Replacing residues in a nanobody against a DUF5776 protein

The target is a DUF5776 domain-containing protein from Levilactobacillus brevis.

Target sequence: MYRDVQFTKQNRRHWYQRQPQTKRPQFVVTGYARTKAGTLRYQIHDVNHHSATDGQRGYITANSKFVMPTYYQTAPKRIKVISPHGVNAYRQINLTQKKRHYRVGTTITVKAIKSYHLTTRLVLSNGTYVTANKILVAKK

Starting nanobody, numbered sequentially rather than by an antibody scheme: QVQLQESGGGLVQAGGSLRLSCAASGNLFSLFEVGWYRQAPGKEREFVAAIYNNGRAYYADSVKGRFTISRDNAKNTVYLQMNSLKPEDTAVYYCASGDPQYWGQGTQVTVSS

In silico complex, binder last:
């Protein structure tokens, strides 16, 4: 994370270590800017609570090699449950009216994806909704 | 292990106020939204309010303007301030997280007329 849109050692605030998908740092994009060369940067608010960086603001790369949305933005064809505690399927998009529990390791076929506030939901063939959070499910 | 614990429920007169608390484990608190849901006797569980890890909140239409959800990052706690309570707000209130796959035990709120 950097204090300015031009990334230098002098304006670096923090270096986030590479992490597995289940432990990746979380950020809220509060804005974006471009360098003079046109390179896109995300202005962010660090929401890694209980970390030394919690609440910090700055700029990070918009390069998809290093950052990705927390929720799937397009429907994967199939997902694997990677949460140790499993995931639930619900009749309502707000994740109420539980219909089924899927254990870790289960593969689930996805039919569609829908937006819901700041998240997305995966829609299964029976019309139920499952989390699209990459911490809980992984594209297969 | 995943932990969500509600407190602050009770009996209150119509027009009164209560504040519910939900203590969450650190990984739930940092990684997921935390929400409040309620279930009245004989009814389906319904959404009340949720707050993201950045502090942005959203509400069911039935509670907008009367209820406020907030978070205290230092205490790993989410609060539901319930004002101008009505008898129809009577329910067991549940804290939930993990989109949601984790639920607390519930706390009873009873609003008498």
């Amino acid at each position: 994370m950097y204090r300015d849109v031009q990334f230098t050692k002098q304006n670096r605030r923090h270096w986030y270590q590479r992490q597995p998908q289940t432990k990746r740092p979380q950020f809220v994009v509060t804005g974006y800017a471009r360098t003079k060369a046109g390179t896109l940067r995300y202005q962010i608010h660090d929401v890694n609570h209980h970390s030394a960086t919690d609440g910090q603001r700055g700029y990070i790369t918009a390069n998809s090699k290093f950052v990705m949305p927390t929720y799937y933005q397009t429907a994967p064809k199939r997902i694997k449950v990677i949460s140790p505690h499993g995931v639930n399927a619900y009749r309502q998009i707000n994740l109420t009216q539980k219909k089924r529990h899927y254990r870790v390791g289960t593969t689930i076929t996805v039919k569609a994806i829908k937006s819901y506030h700041l998240t997305t939901r995966l829609v299964l063939s029976n019309g139920t909704y499952v989390t699209a959070n990459k911490i809980l499910v992984a594209k297969k | 292990q995943v932990q969500l614990q509600e407190s602050g429920g009770g009996l209150v007169q119509a027009g009164g106020s209560l504040r519910l608390s939900c203590a969450a484990s650190g990984n739930l608190f940092s990684l997921f939204e935390v929400g409040w849901y309620r279930q009245a006797p004989g009814k389906e569980r319904e959404f009340v309010a949720a707050i993201y890890n950045n502090g942005r909140a959203y509400y069911a239409d039935s509670v907008k303007g009367r209820f406020t959800i907030s978070r205290d990052n230092a205490k790993n706690t989410v609060y539901l301030q319930m004002n101008s309570l009505k008898p129809e707000d009577t329910a067991v209130y549940y804290c939930a997280s993990g989109d949601p796959q984790y639920w607390g035990q519930g706390t009873q709120v009873t609003v008498s007329s």

Nothing here has been tested at the bench: all structures and effects on binding are computed predictions.

1. Q: The starting binder is our parent. Its G26 lies in CDR1, with no contacts we can trust because the model cannot reliably dock this binder. If we swap in G26I, does the predicted hold on the target change?
A: Not really; it is much as before. The added hydrophobic branch leaves the pose uncertain, and the parent stays.

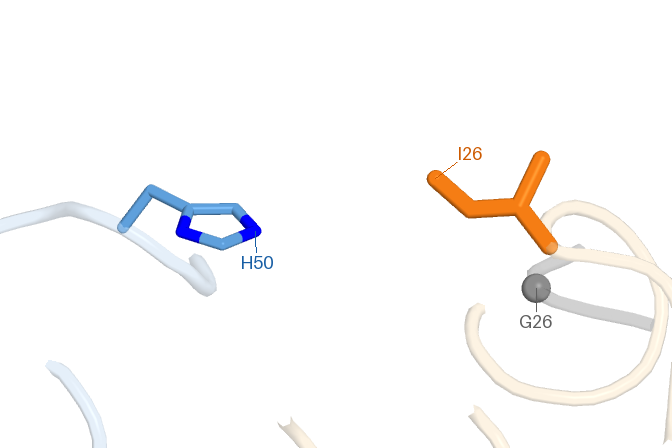
G26I near target H50, with the old side chain in gray, the new one in orange and target residues in blue, as in all close-ups. Dashes in these pictures mark polar contacts in a single prediction; the text goes by what most predictions agree on, which may be fewer bonds.

2. Q: Binder F32, also in CDR1, likewise has no known partner. What would you expect F32Y to do to binding strength, if anything?
A: Probably nothing, by the prediction. The tyrosine is modelled against target T70, but that contact brings no clear benefit, so the parent keeps F32.

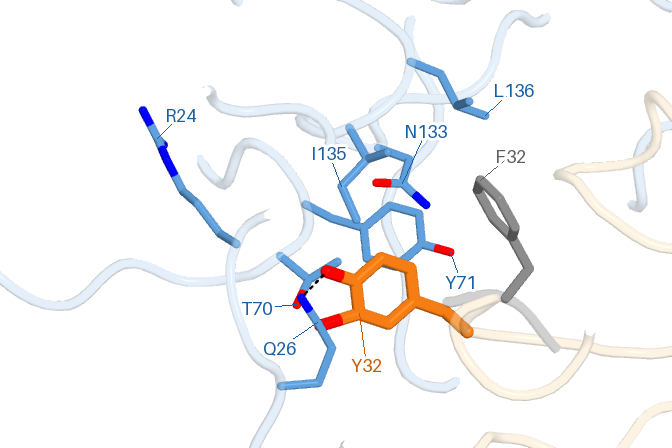
F32Y with target residues including T70, Y71, N133 and L136.

3. Q: Binder Y52 sits in CDR2, its contacts still undefined. How does Y52N affect predicted affinity?
A: Predicted affinity decreases, and the design is dropped. Asparagine trades a broad aromatic ring for a small polar amide, but with neither binder reliably placed, no contact explains the loss.

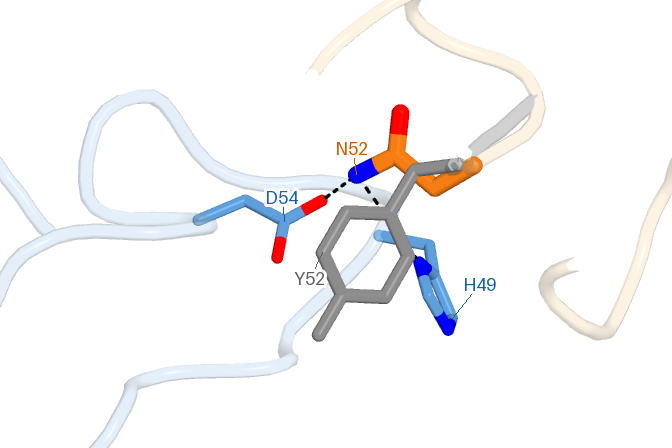
Y52N with target H49 and D54, the old binder laid onto the new pose.

4. Q: Binder A57 is another CDR2 residue without an established contact. True or false: A57T would cost some predicted binding.
A: False; predicted binding stays about level. The slightly larger, more polar threonine does not settle the pose, and the parent is unchanged.

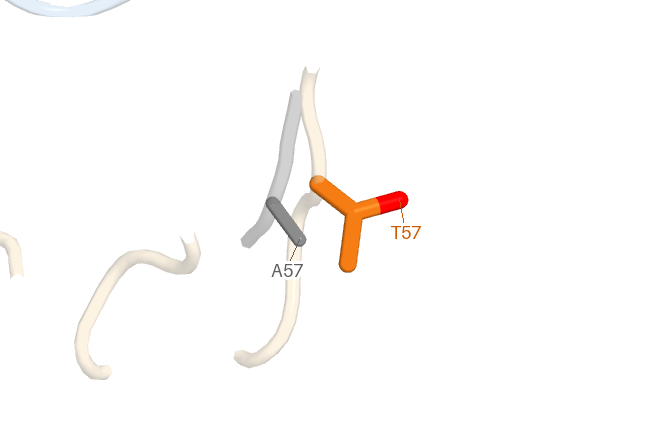
A57T, with no target residue close enough to be drawn.

5. Q: This design combines Y58F in CDR2 with Q101L in CDR3; neither old residue has a dependable contact. Which bin does the prediction put it in: stronger binder, weaker binder or no change?
A: Stronger binder, and it becomes the parent. A pose emerges, with binder F58 against target H117 and L118, and binder L101 against target H85. Both replacements remove polar groups, which may make these surfaces easier to bury, but this comparison cannot divide the credit.

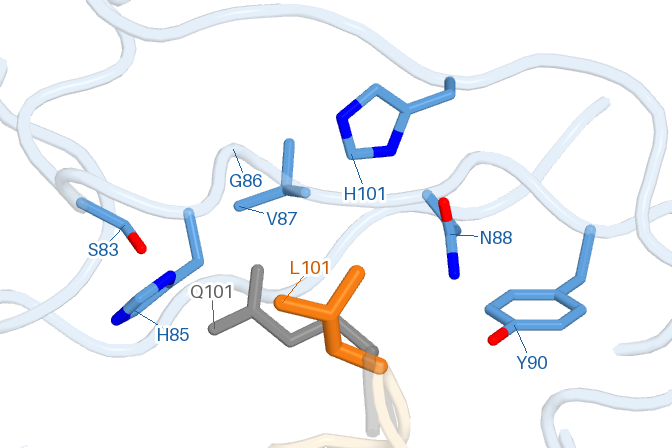
Q101L with target residues including H85, V87, N88 and Y90.

6. Q: The parent's F58 rests on target H117 and L118. After F58Y, which restores the starting residue, is the design predicted to be a worse binder than the parent?
A: Yes, it is predicted to bind worse, so F58 stays. The tyrosine lies against target Y116 and H117, leaving L118. Binder S30 and Y52 gain hydrogen bonds to the backbone of target H49 and L118, respectively. However, binder Y37 loses its bond to the backbone of target N94, and binder F47 and S30 lose their packing on target H117 and H49. The hydroxyl probably disturbs a fit that suits a plain nonpolar ring.

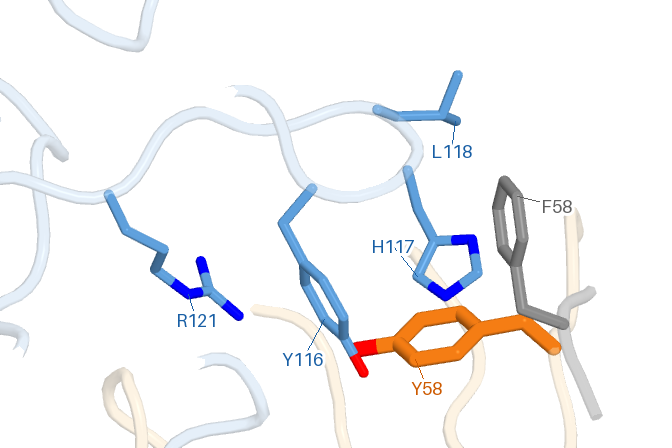
F58Y with target Y116, H117, L118 and R121.

7. Q: Binder Y52 now spans target H117, L118 and T119. If we swap in Y52S, does the modelled binder hold on any differently?
A: Yes, it is predicted to lose much of its hold, and the parent stays. The model can no longer place the binder reliably. Serine, like asparagine earlier, lacks the ring, which suggests that this position needs a broad side chain to cover the target.

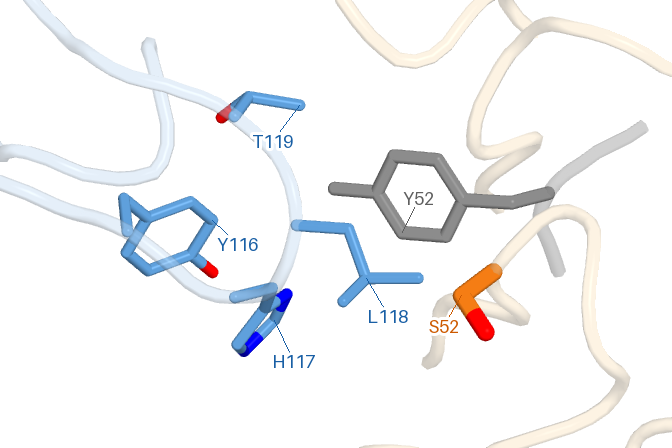
Y52S with target Y116, H117, L118 and T119.

8. Q: Binder G26 has no lasting contact. Binder D99, in CDR3, forms a salt bridge with target R121, hydrogen bonds to T131 and packs against T131 and L136. What would you expect G26A and D99N together to do to binding?
A: Probably weaken it greatly; the prediction falls far below the parent, which stays. No dependable pose remains. Asparagine keeps the shape of aspartate but lacks the charge that pairs with arginine, a plausible cause. Neither replacement is tried alone, however, so the alanine may contribute.

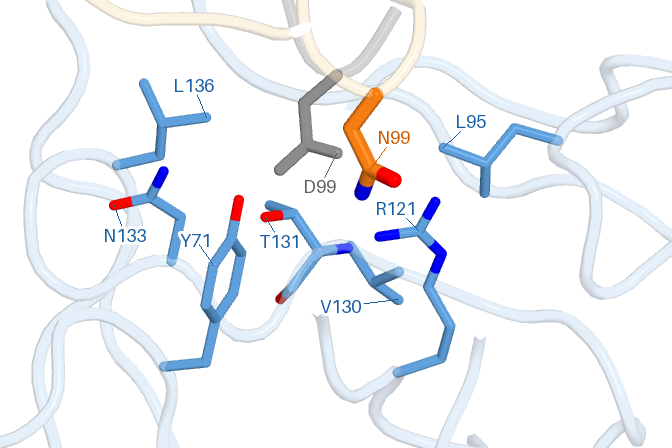
D99N laid onto the parent's pose, with target residues including R121, T131 and L136.

9. Q: Binder F32 leans on target L136, and binder F58 on target H117 and L118. How do F32Y and F58Y together affect predicted affinity?
A: Predicted affinity decreases sharply, and the design is set aside. Its pose is uncertain. Each replacement adds a hydroxyl to a ring that touches a leucine. F58Y alone does less harm, hinting that F32Y adds to the cost, although it made little difference in the starting binder, which had no settled fit to disturb.

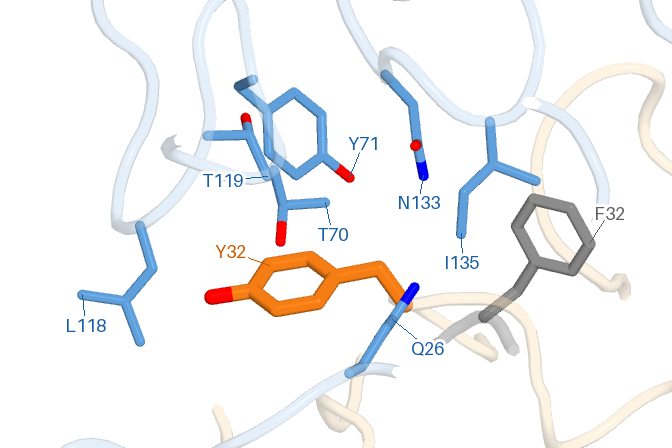
F32Y with target residues including T70, Y71, N133 and I135.

10. Q: Binder S30, in CDR1, touches target H49, while binder F58 covers target H117 and L118. True or false: S30M with F58Y would cost some predicted binding.
A: True; much of the predicted binding is lost, along with any reliable pose, and the parent stays. The drop exceeds that of F58Y alone. With Y58 present, binder S30 can hydrogen bond to the target backbone, so methionine may remove that support or simply be too bulky.

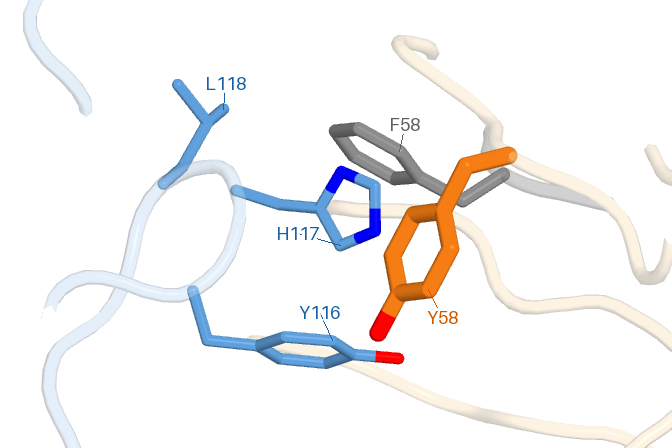
F58Y with target Y116, H117 and L118.

11. Q: The parent's F32 meets target L136, and its F58 meets target H117 and L118. Where does the prediction sort F32N with F58V: stronger binder, weaker binder or no change?
A: Weaker binder, by a wide margin, so both phenylalanines stay. The design has no trustworthy pose. Asparagine is small and polar, and valine, though hydrophobic, is short. Lost packing surface is the likely reason, but we cannot tell which replacement matters more.

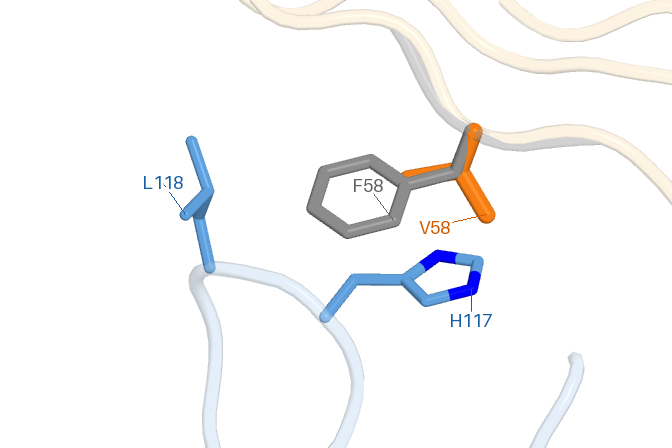
F58V laid onto the parent's pose, with target H117 and L118.

12. Q: Binder P100, in CDR3, packs against target L95 and hydrogen bonds through its backbone to target Y90. Is the P100G design predicted to be a worse binder than the parent?
A: No, it is predicted to bind far better, and it becomes the parent. Glycine gives up the L95 contact but keeps the bond to Y90. Next door, binder D99 now packs against and hydrogen bonds to target Y71, and binder F32 reaches target N133. Binder N54 leaves target V28, and binder N76 leaves target H50. Proline restricts the backbone, so glycine probably frees the loop to seat D99 more favorably.

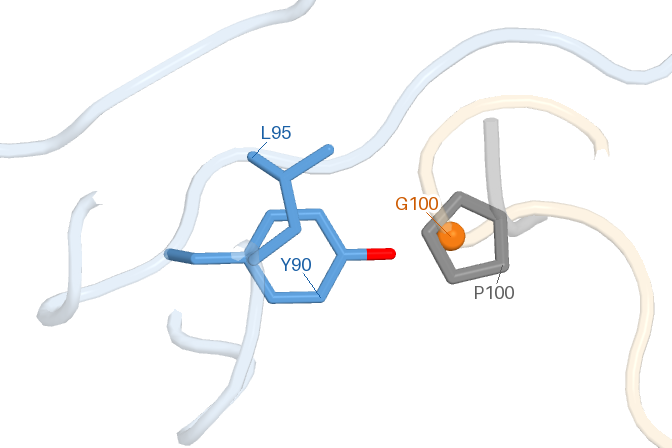
P100G with target Y90 and L95.

13. Q: In this parent, binder G26 only grazes target H49. If we swap in G26Y, does the predicted hold change?
A: Not really; it is about the same, and G26 stays. The tyrosine hydrogen bonds to target H45 and lies against V47, yet these contacts bring no clear gain. Together with G26I, this suggests a peripheral position that tolerates bulk without rewarding it.

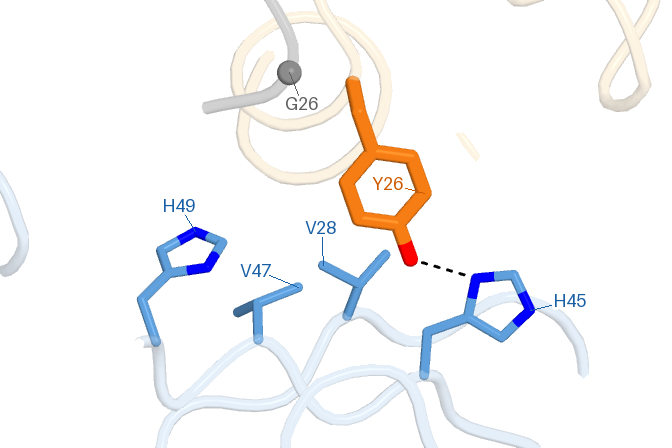
G26Y with target V28, H45, V47 and H49.

14. Q: Binder L101 now nestles against target V87 and L136. What would you expect L101Y to do to binding strength, if anything?
A: Probably strengthen it; the prediction improves, and this design becomes the parent. The tyrosine packs against target H85 instead, and binder W103, in the framework, gains contact with target T96. A flat aromatic ring may suit the histidine ring better than leucine's branched side chain does.

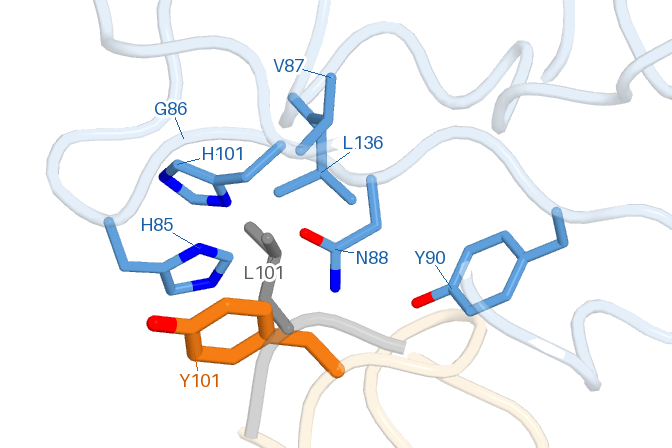
L101Y with target residues including H85, V87, Y90 and L136.

15. Q: Binder E33, in CDR1, makes only faint contact with target Y71 and R121. How does E33W affect predicted affinity?
A: Predicted affinity decreases steeply, and the parent stays. The tryptophan hydrogen bonds to target Y71, but the binder shifts. Its F32 moves from target L136 to Y71, L118 and T119, its L31 leaves target I135, and its F47 leaves target H117. The large ring probably cannot fit in the parent's pose, and losing a negative charge near R121 may also matter.

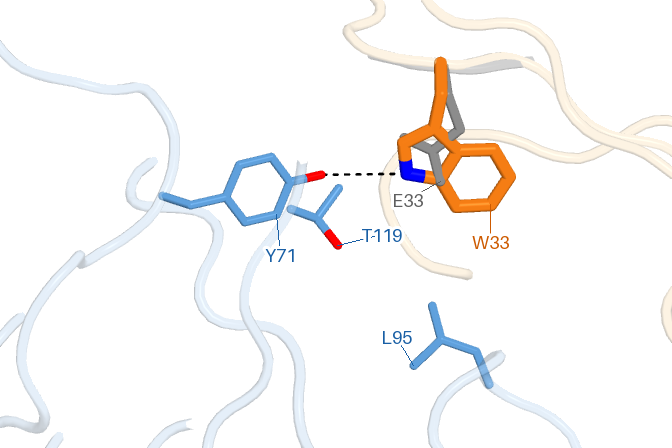
E33W with target Y71, L95 and T119, the old binder laid onto the new pose.

16. Q: The parent's Y101 lies against target H85. True or false: Y101S would cost some predicted binding.
A: True; the predicted loss is large, so Y101 stays. The serine makes a backbone hydrogen bond with target H85, but the pose moves. Binder F32 trades target L136 for Y71, binder L31 leaves target I135, and binder D99 leaves target L95. A side chain with substantial packing surface, as leucine and especially tyrosine provide, seems to help keep the binder in place.

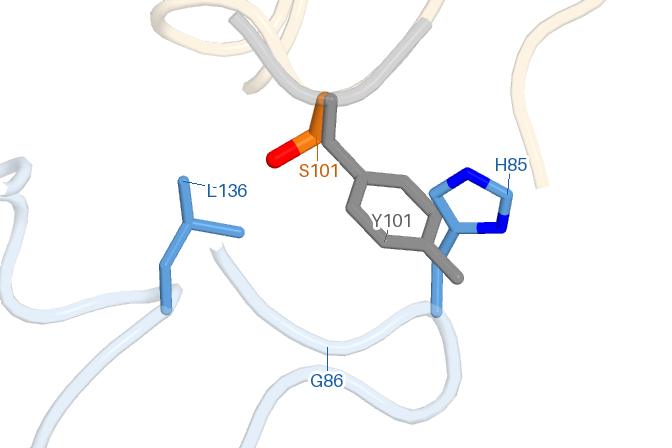
Y101S with target H85, G86 and L136, the old binder laid onto the new pose.

The best design overall is design 14, which differs from the start by Y58F, P100G and Q101Y. It is predicted to bind far better than the starting nanobody, with a confidently modelled interface.

Final sequence: QVQLQESGGGLVQAGGSLRLSCAASGNLFSLFEVGWYRQAPGKEREFVAAIYNNGRAFYADSVKGRFTISRDNAKNTVYLQMNSLKPEDTAVYYCASGDGYYWGQGTQVTVSS

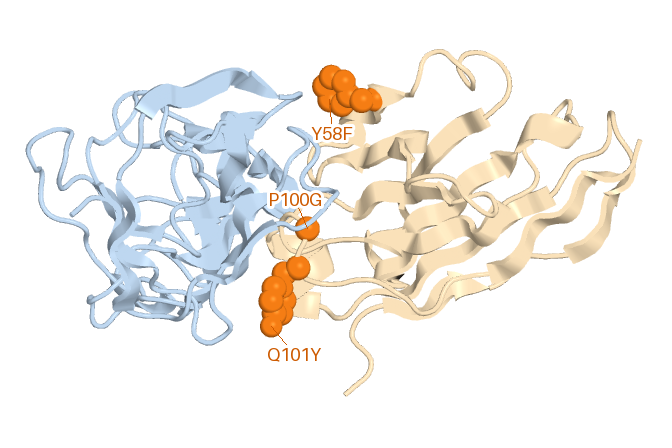
The whole final complex, with the target in pale blue, the binder in pale orange and the side chains that differ from the start as orange spheres.

What does this target want from a binder? The predictions favor aromatic cover over target H117 to T119, supplied by binder Y52 and F58 and supported by F47 and R56. They favor a large ring at 52 and phenylalanine over tyrosine at 58. In CDR1, hydrophobic L31 and F32 meet target I135 and L136, although the evidence for keeping F32 comes from paired replacements.

In CDR3, the predictions favor flexible glycine at 100, whose backbone bonds to target Y90, and an aromatic ring at 101, which joins binder Y102 against target H85. Binder D99 hydrogen bonds to target Y71 and T131 and packs against L95. Aspartate is the cautious choice there, though its charge is never tested alone and the earlier salt bridge is not among the final contacts. Binder framework residues Y37 and W103 add packing against target T96.

The predictions weigh against small polar side chains at binder position 52, serine at 101, rigid proline at 100 and bulky tryptophan at 33. Extra contacts from position 26 offer little, and a new hydrogen bond does not appear to compensate for disrupting the main packing.